The target is a bacterial four helix bundle protein.

Target sequence: MFKFTQLRAWQNARKFAVEVYRLTSEFPSDERYGLTAQIRRSSVSVSANIAEGFSRQGAKEKAQFYSIALGSLTETLSHAYIANDLGFLPSDRLQLLEEKVTDIHKMTNGLIKSAKGRTS

Starting binder sequence: SMSFRELMVQVVKYALEKDKKEFREFLKKVAEEDEEQRENAEFLLEMLKYDASFEDLIKVFGLTEEEVKELEKEVEKQ

Computed backbone of the complex, before any changes:
Amino acid sequence: MFKFTQLRAWQNARKFAVEVYRLTSEFPSDERYGLTAQIRRSSVSVSANIAEGFSRQGAKEKAQFYSIALGSLTETLSHAYIANDLGFLPSDRLQLLEEKVTDIHKMTNGLIKSAKGRTS
Amino acid sequence: SMSFRELMVQVVKYALEKDKKEFREFLKKVAEEDEEQRENAEFLLEMLKYDASFEDLIKVFGLTEEEVKELEKEVEKQ
């Protein structure tokens, strides 16, 4: 039962993770267990928590997991700003990530609103 | 053609065997021969291109620890 694969938020979060992996492959090897690992970990957590929220039954529990996904999304962007400050990530690539973060953030907030509406 | 669940069984199988080379070859065949799972296979191949771990490959698809354990049991029965 893997119906979360039909969610636009999940599909976009999955693609976002691939983009993070692609961009961080160009980071210095010294960051393999540092910034590279941290940003990659937070990026895959976005899709993981969207899937978890979808699979939960209660509205409050759904909203909690979706909120964790938003936190992971913000963490990923924060790491990307640090990478840009350090010269690892060009500003045009940072802008691309910002656009994807904005889109996924809107979709995930939509899921939170939908879950809360079910409790009326 | 293979279901999404059957593909996840294979991901867990190759993760237990720690065999990225054979997993990559398996995914290439899926991408060439299986219309329903081609996008998923191509996605996994791209993640592997950038040195993703099996843990990350499983996690990005949103599998819970309980679902992974269930799939591991299915693999071990074979």

Every structure and every effect on binding described here comes from computation, not from experiment.

If D51→V were made in a loop of the binder, would you predict a stronger or weaker binder?

Result: Weaker, by prediction. D51 has no steady contact with the target, yet the valine mutant cannot be docked with confidence. The contacts do not explain this, though aspartate may support the loop's shape in a way that branched valine cannot. The starting design remains the parent sequence.

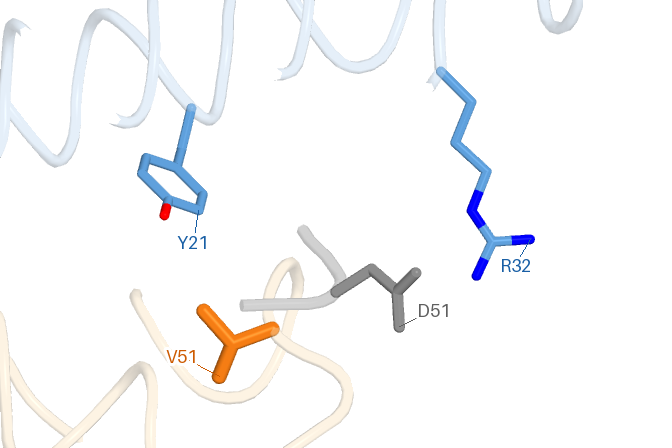
D51→V near target Y21 and R32, with the old side chain gray, the new one orange and target residues blue. These views use one predicted model apiece and draw its polar contacts as dashes; some don't hold up in repeat predictions, and the text doesn't count them.

Is D56→L, in the binder's fourth helix, expected to increase affinity for the target?

Result: No; a large decrease is expected. D56 hydrogen bonds to target Y21, whereas leucine has no polar group to offer the tyrosine hydroxyl. The mutant has no reliable placement, which suggests that this bond helps position the helix. D56 stays.

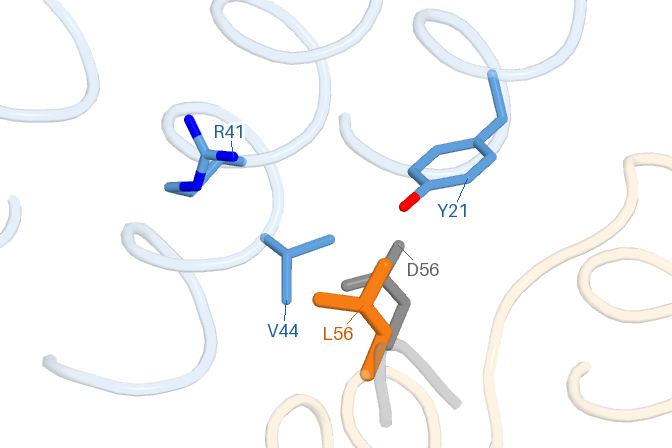
D56→L with target Y21, R41 and V44.

What happens to predicted affinity when Y50→Q is introduced into the binder's third helix?

Result: Predicted affinity falls. Y50 lies against target Y21, R22 and S25 and makes a backbone hydrogen bond with target R40. With glutamine, the modelled complex becomes uncertain. A slim, flexible amide is probably a poor replacement for a broad ring on this surface, and Y50 is retained.

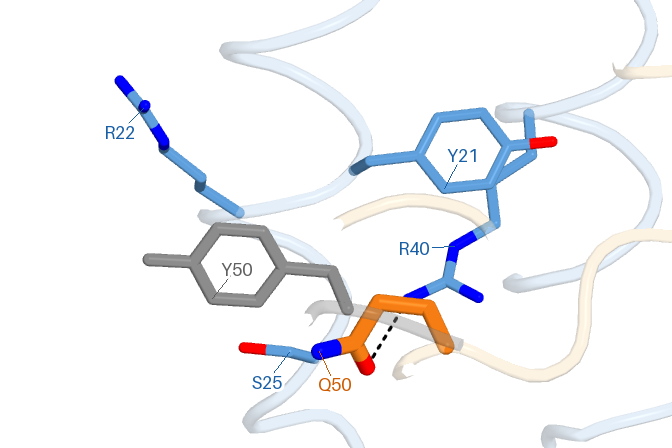
Y50→Q with target Y21, R22, S25 and R40.

If F43→D were made in the binder's third helix, would you expect stronger or weaker binding?

Result: Much stronger, by prediction. F43 rests on target R14 and V18. Aspartate still touches V18 and forms salt bridges with target R14 and K15, while binder E39 gains packing and a salt bridge with K15. The likely lesson is that this positively charged patch is better served by an acid than by a ring. This mutant becomes the parent sequence.

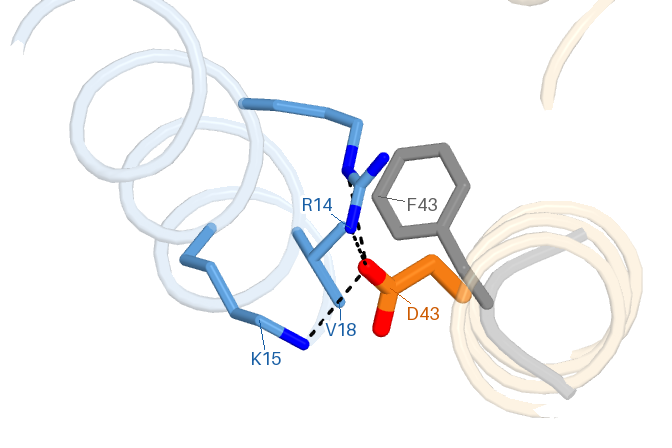
F43→D with target R14, K15 and V18.

Is K59→S, in the binder's fourth helix, expected to raise affinity?

Result: No; a decrease is expected. In the parent sequence, K59 packs against target V44. Serine only grazes target V44, S47 and A48. Lysine offers a long hydrocarbon stem as well as a charge, and serine seems too short to replace it. K59 is kept.

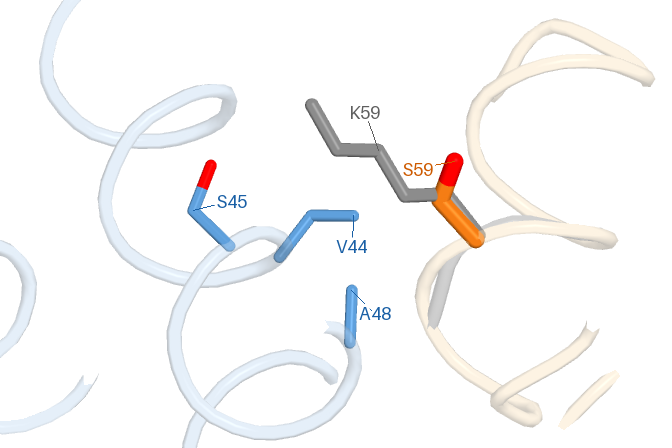
K59→S with target V44, S45 and A48.

What happens to modelled affinity when G62→R is introduced into the loop after the binder's fourth helix?

Result: Modelled affinity falls sharply. G62 sits just within reach of target F4, W10 and A51, and with arginine no dependable arrangement emerges. There may be little room for a side chain, or the loop may need a backbone shape that glycine adopts most easily. The parent sequence is unchanged.

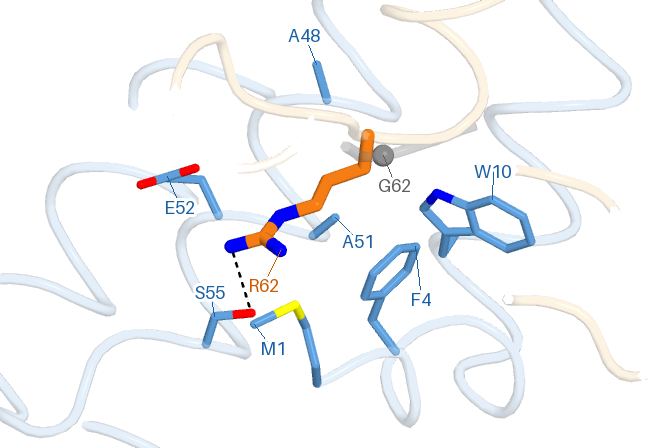
G62→R with nearby target residues, including F4, W10, A48 and A51.

If E46→Y were made in the binder's third helix, would you predict a stronger or weaker binder?

Result: Much weaker, by prediction. E46 packs against target V18, while tyrosine leans on target R22 instead. The ring thus gives up the V18 contact and removes a negative charge beside an arginine, either of which could account for the loss. E46 stays.

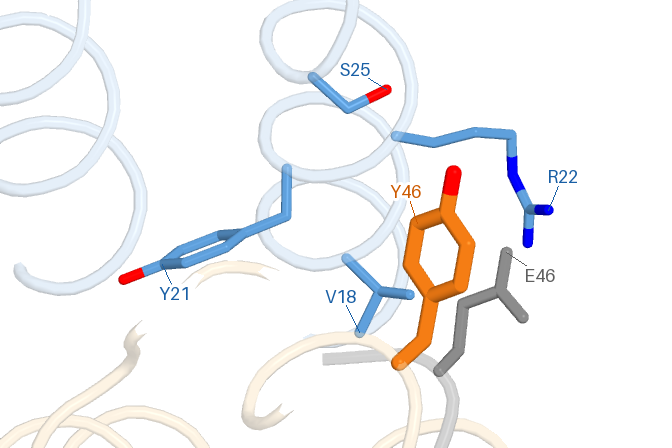
E46→Y with target V18, Y21, R22 and S25.

Is D43→N expected to increase the binder's affinity for the target?

Result: No; a large decrease is expected. D43 pairs with target R14 and K15 and touches target V18, but the asparagine mutant finds no convincing position on the target. Because the two side chains are almost the same shape, the comparison points to negative charge as what matters. D43 is retained.

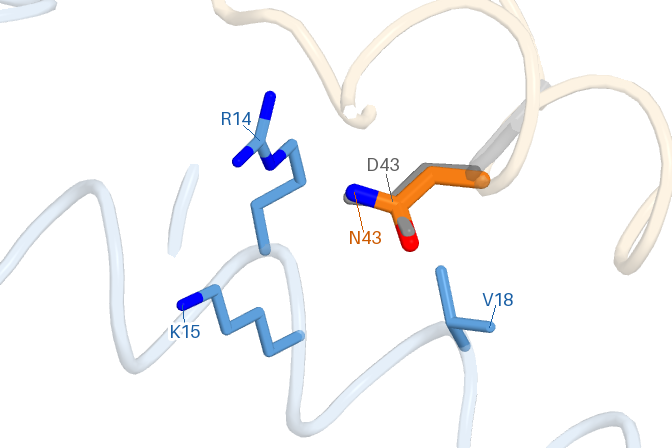
D43→N with target R14, K15 and V18.

What happens to predicted affinity when L71→F is introduced into the binder's fifth helix?

Result: Predicted affinity rises. L71 makes no lasting contact with the target, whereas phenylalanine reaches target F2, in a loop at the start of that chain. The larger ring plausibly extends the hydrophobic cover that the binder gives F2. The parent sequence now carries F43→D/L71→F.

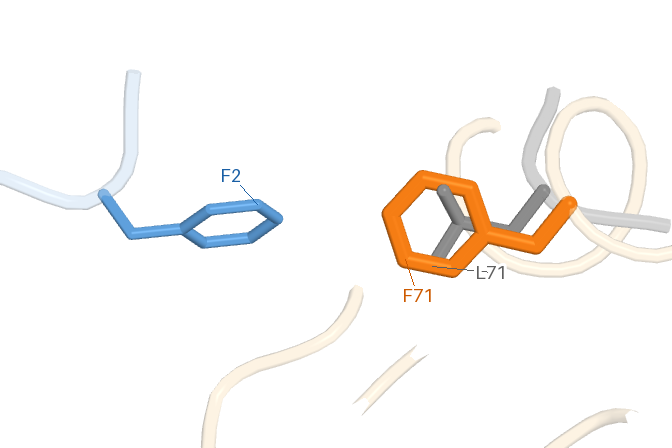
L71→F with target F2.

If F61→L were made in the binder's fourth helix, would you expect stronger or weaker binding?

Result: Weaker, by prediction. F61 packs against target R14, while leucine only brushes target F4 and W10. Binder D43 also loses its packing on target K15. Leucine may give up the ring's contact without offering anything that suits an arginine in return. The substitution is not carried forward.

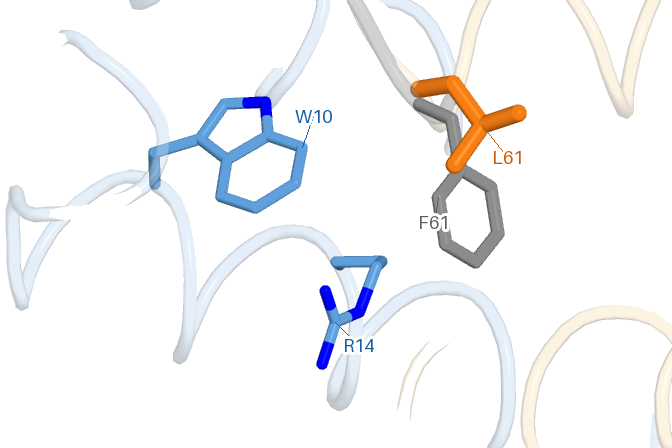
F61→L with target W10 and R14.

Is F4→L, in the binder's first helix, expected to increase affinity?

Result: No; a large decrease is expected. Binder F4 packs against target F2, T5 and W10, and leucine keeps the first two but no longer reaches W10. Binder M8 picks up contact with target F2 as binder E67 loses it. The aromatic ring appears to be needed to span this patch, and the binder keeps F4.

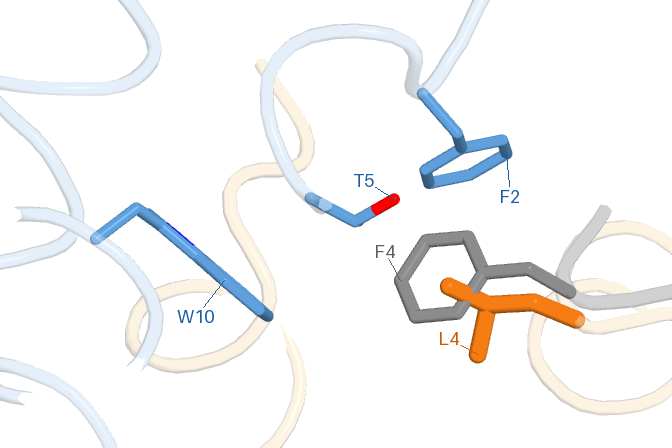
Binder F4→L with target F2, T5 and W10.

What happens to computed affinity when F71→D is introduced into the binder?

Result: Computed affinity falls. F71 rests on target F2, while aspartate has no steady partner on the target. Neither leucine nor aspartate holds this contact and both fare worse than phenylalanine, which supports the idea that the ring-to-ring packing is useful. F71 stays.

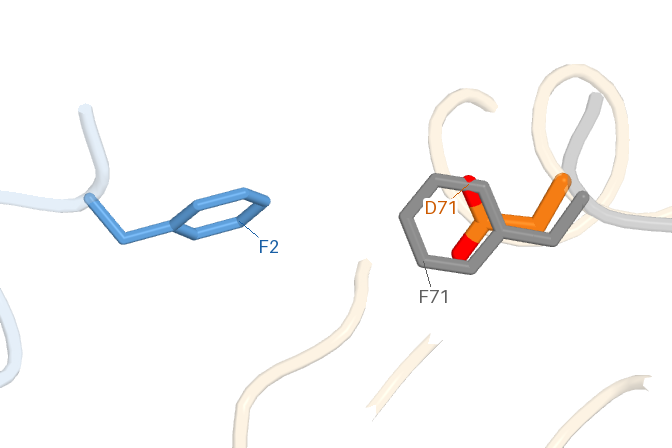
F71→D with target F2.

If F61→Q were made in the binder, would you predict a stronger or weaker binder?

Result: Stronger, by prediction. The packing of F61 on target R14 gives way to light touches on target F4, W10 and R14, and binder D43 loses its packing on target K15. Other contacts appear, however: binder F4 meets target F4, binder N40 packs on R14, and binder K59 hydrogen bonds to target S45.

Leucine shows similar losses without these gains, so simply removing the ring is not enough. Polar glutamine may be more comfortable beside R14 and let its neighbours settle, although its own contacts do not explain the improvement. The parent sequence now carries F43→D/F61→Q/L71→F.

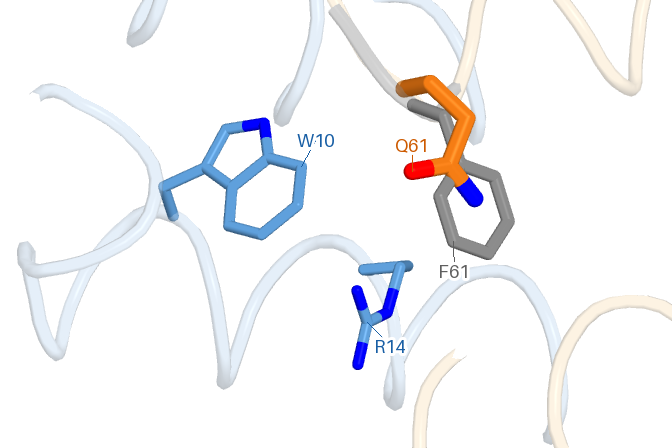
F61→Q with target W10 and R14.

Is D43→F, which restores the binder's original residue, expected to increase affinity in this background?

Result: No; a decrease is expected. Phenylalanine packs on target R14 and V18 but cannot form aspartate's salt bridges with R14 and K15. Binder Q61 gains a hydrogen bond to R14, while packing is lost between binder F4 and target F4, binder N40 and R14, and binder E46 and target R22. Charge again seems to suit this position better than bulk, and D43 is kept.

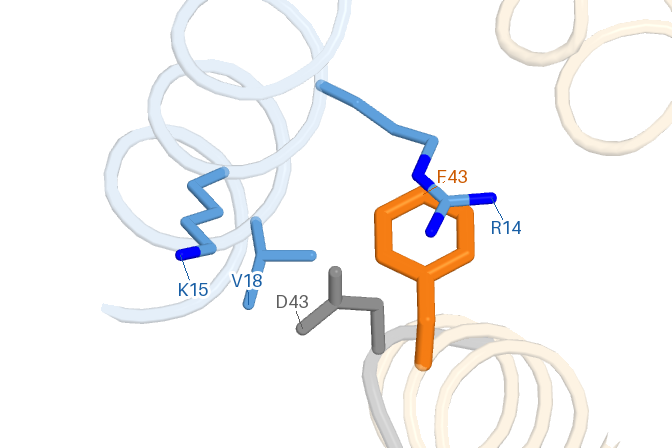
D43→F with target R14, K15 and V18.

What happens to predicted affinity when V60→F is introduced into the binder's fourth helix?

Result: Predicted affinity falls steeply. V60 packs on target R14 and V44 and makes a backbone hydrogen bond with target S47. Phenylalanine keeps all of these and adds target A17 and V18, and binder D43 regains packing on target K15. Yet binder N40, E46 and D56 lose their packing on target R14, R22 and V44, respectively. The ring probably wedges the surrounding surfaces apart, so V60 is retained.

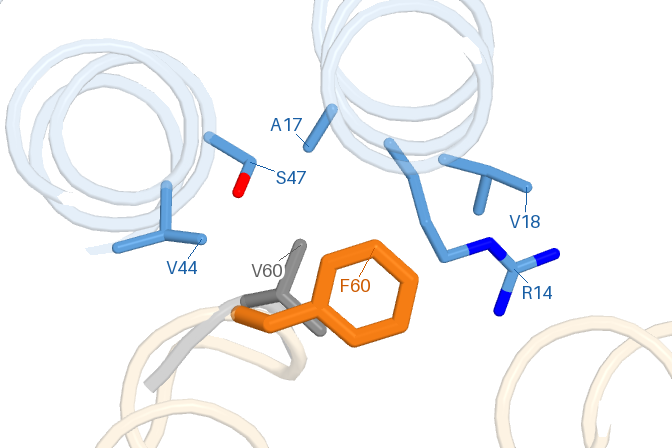
V60→F with target R14, A17, V18, V44 and S47.

If G62→N were made in the binder's loop, would you expect stronger or weaker binding?

Result: Much weaker, by prediction. Glycine only skims target F4, W10, A48 and A51, whereas asparagine hydrogen bonds to target W10 and S47 and packs on S47 and A48. Binder D56 shifts its packing from target V44 to Y21, binder F4 loses target F4, and binder E46 loses its packing on target R22. Taken with the arginine mutant, this suggests that a side chain here disturbs the wider fit, even when it finds partners of its own. G62 stays.

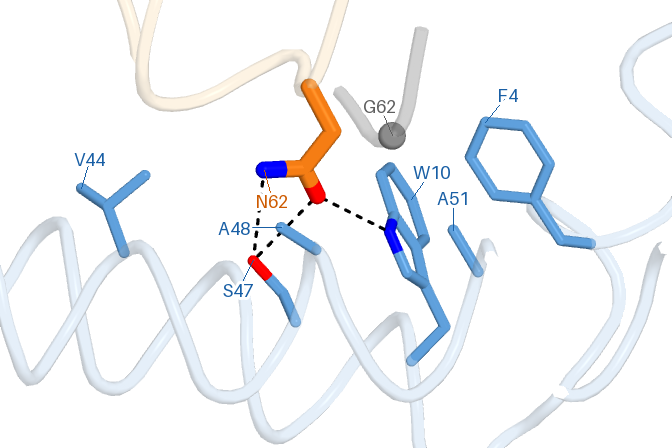
G62→N with target F4, W10, V44, S47, A48 and A51.

The best design carries F43→D/F61→Q/L71→F. It is predicted to bind far better than the starting design, and its interface is modelled with confidence.

Final binder sequence: SMSFRELMVQVVKYALEKDKKEFREFLKKVAEEDEEQRENAEDLLEMLKYDASFEDLIKVQGLTEEEVKEFEKEVEKQ

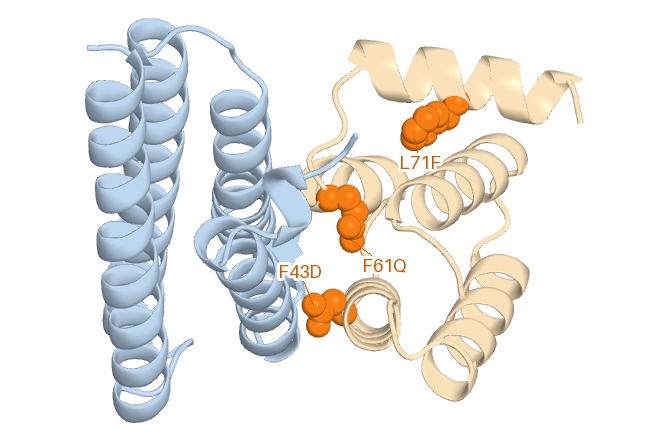
The whole final complex, with the target pale blue, the binder pale orange and the side chains that differ from the start as orange spheres.

What, then, does this target want from a binder? The predictions favor acids facing its basic residues: binder D43 for target R14 and K15, and binder E46, which in the final design forms a salt bridge with target R22. They favor aromatic rings at binder positions 4 and 71 for the patch around target F2, with position 4 also reaching target W10. Around target Y21, they favor the ring of binder Y50 and a hydrogen bond from binder D56.

Along target V44 to A48, the predictions favor the long side chain of binder K59 and the compact one of binder V60. Glutamine is the best residue tried at binder position 61, and the binder's loops do best with D51 and G62 left alone. The changes to avoid are neutralizing the acids, removing the rings at binder positions 4, 50 and 71, and adding bulk at 60 or 62, where new local contacts can come at the expense of the rest of the interface.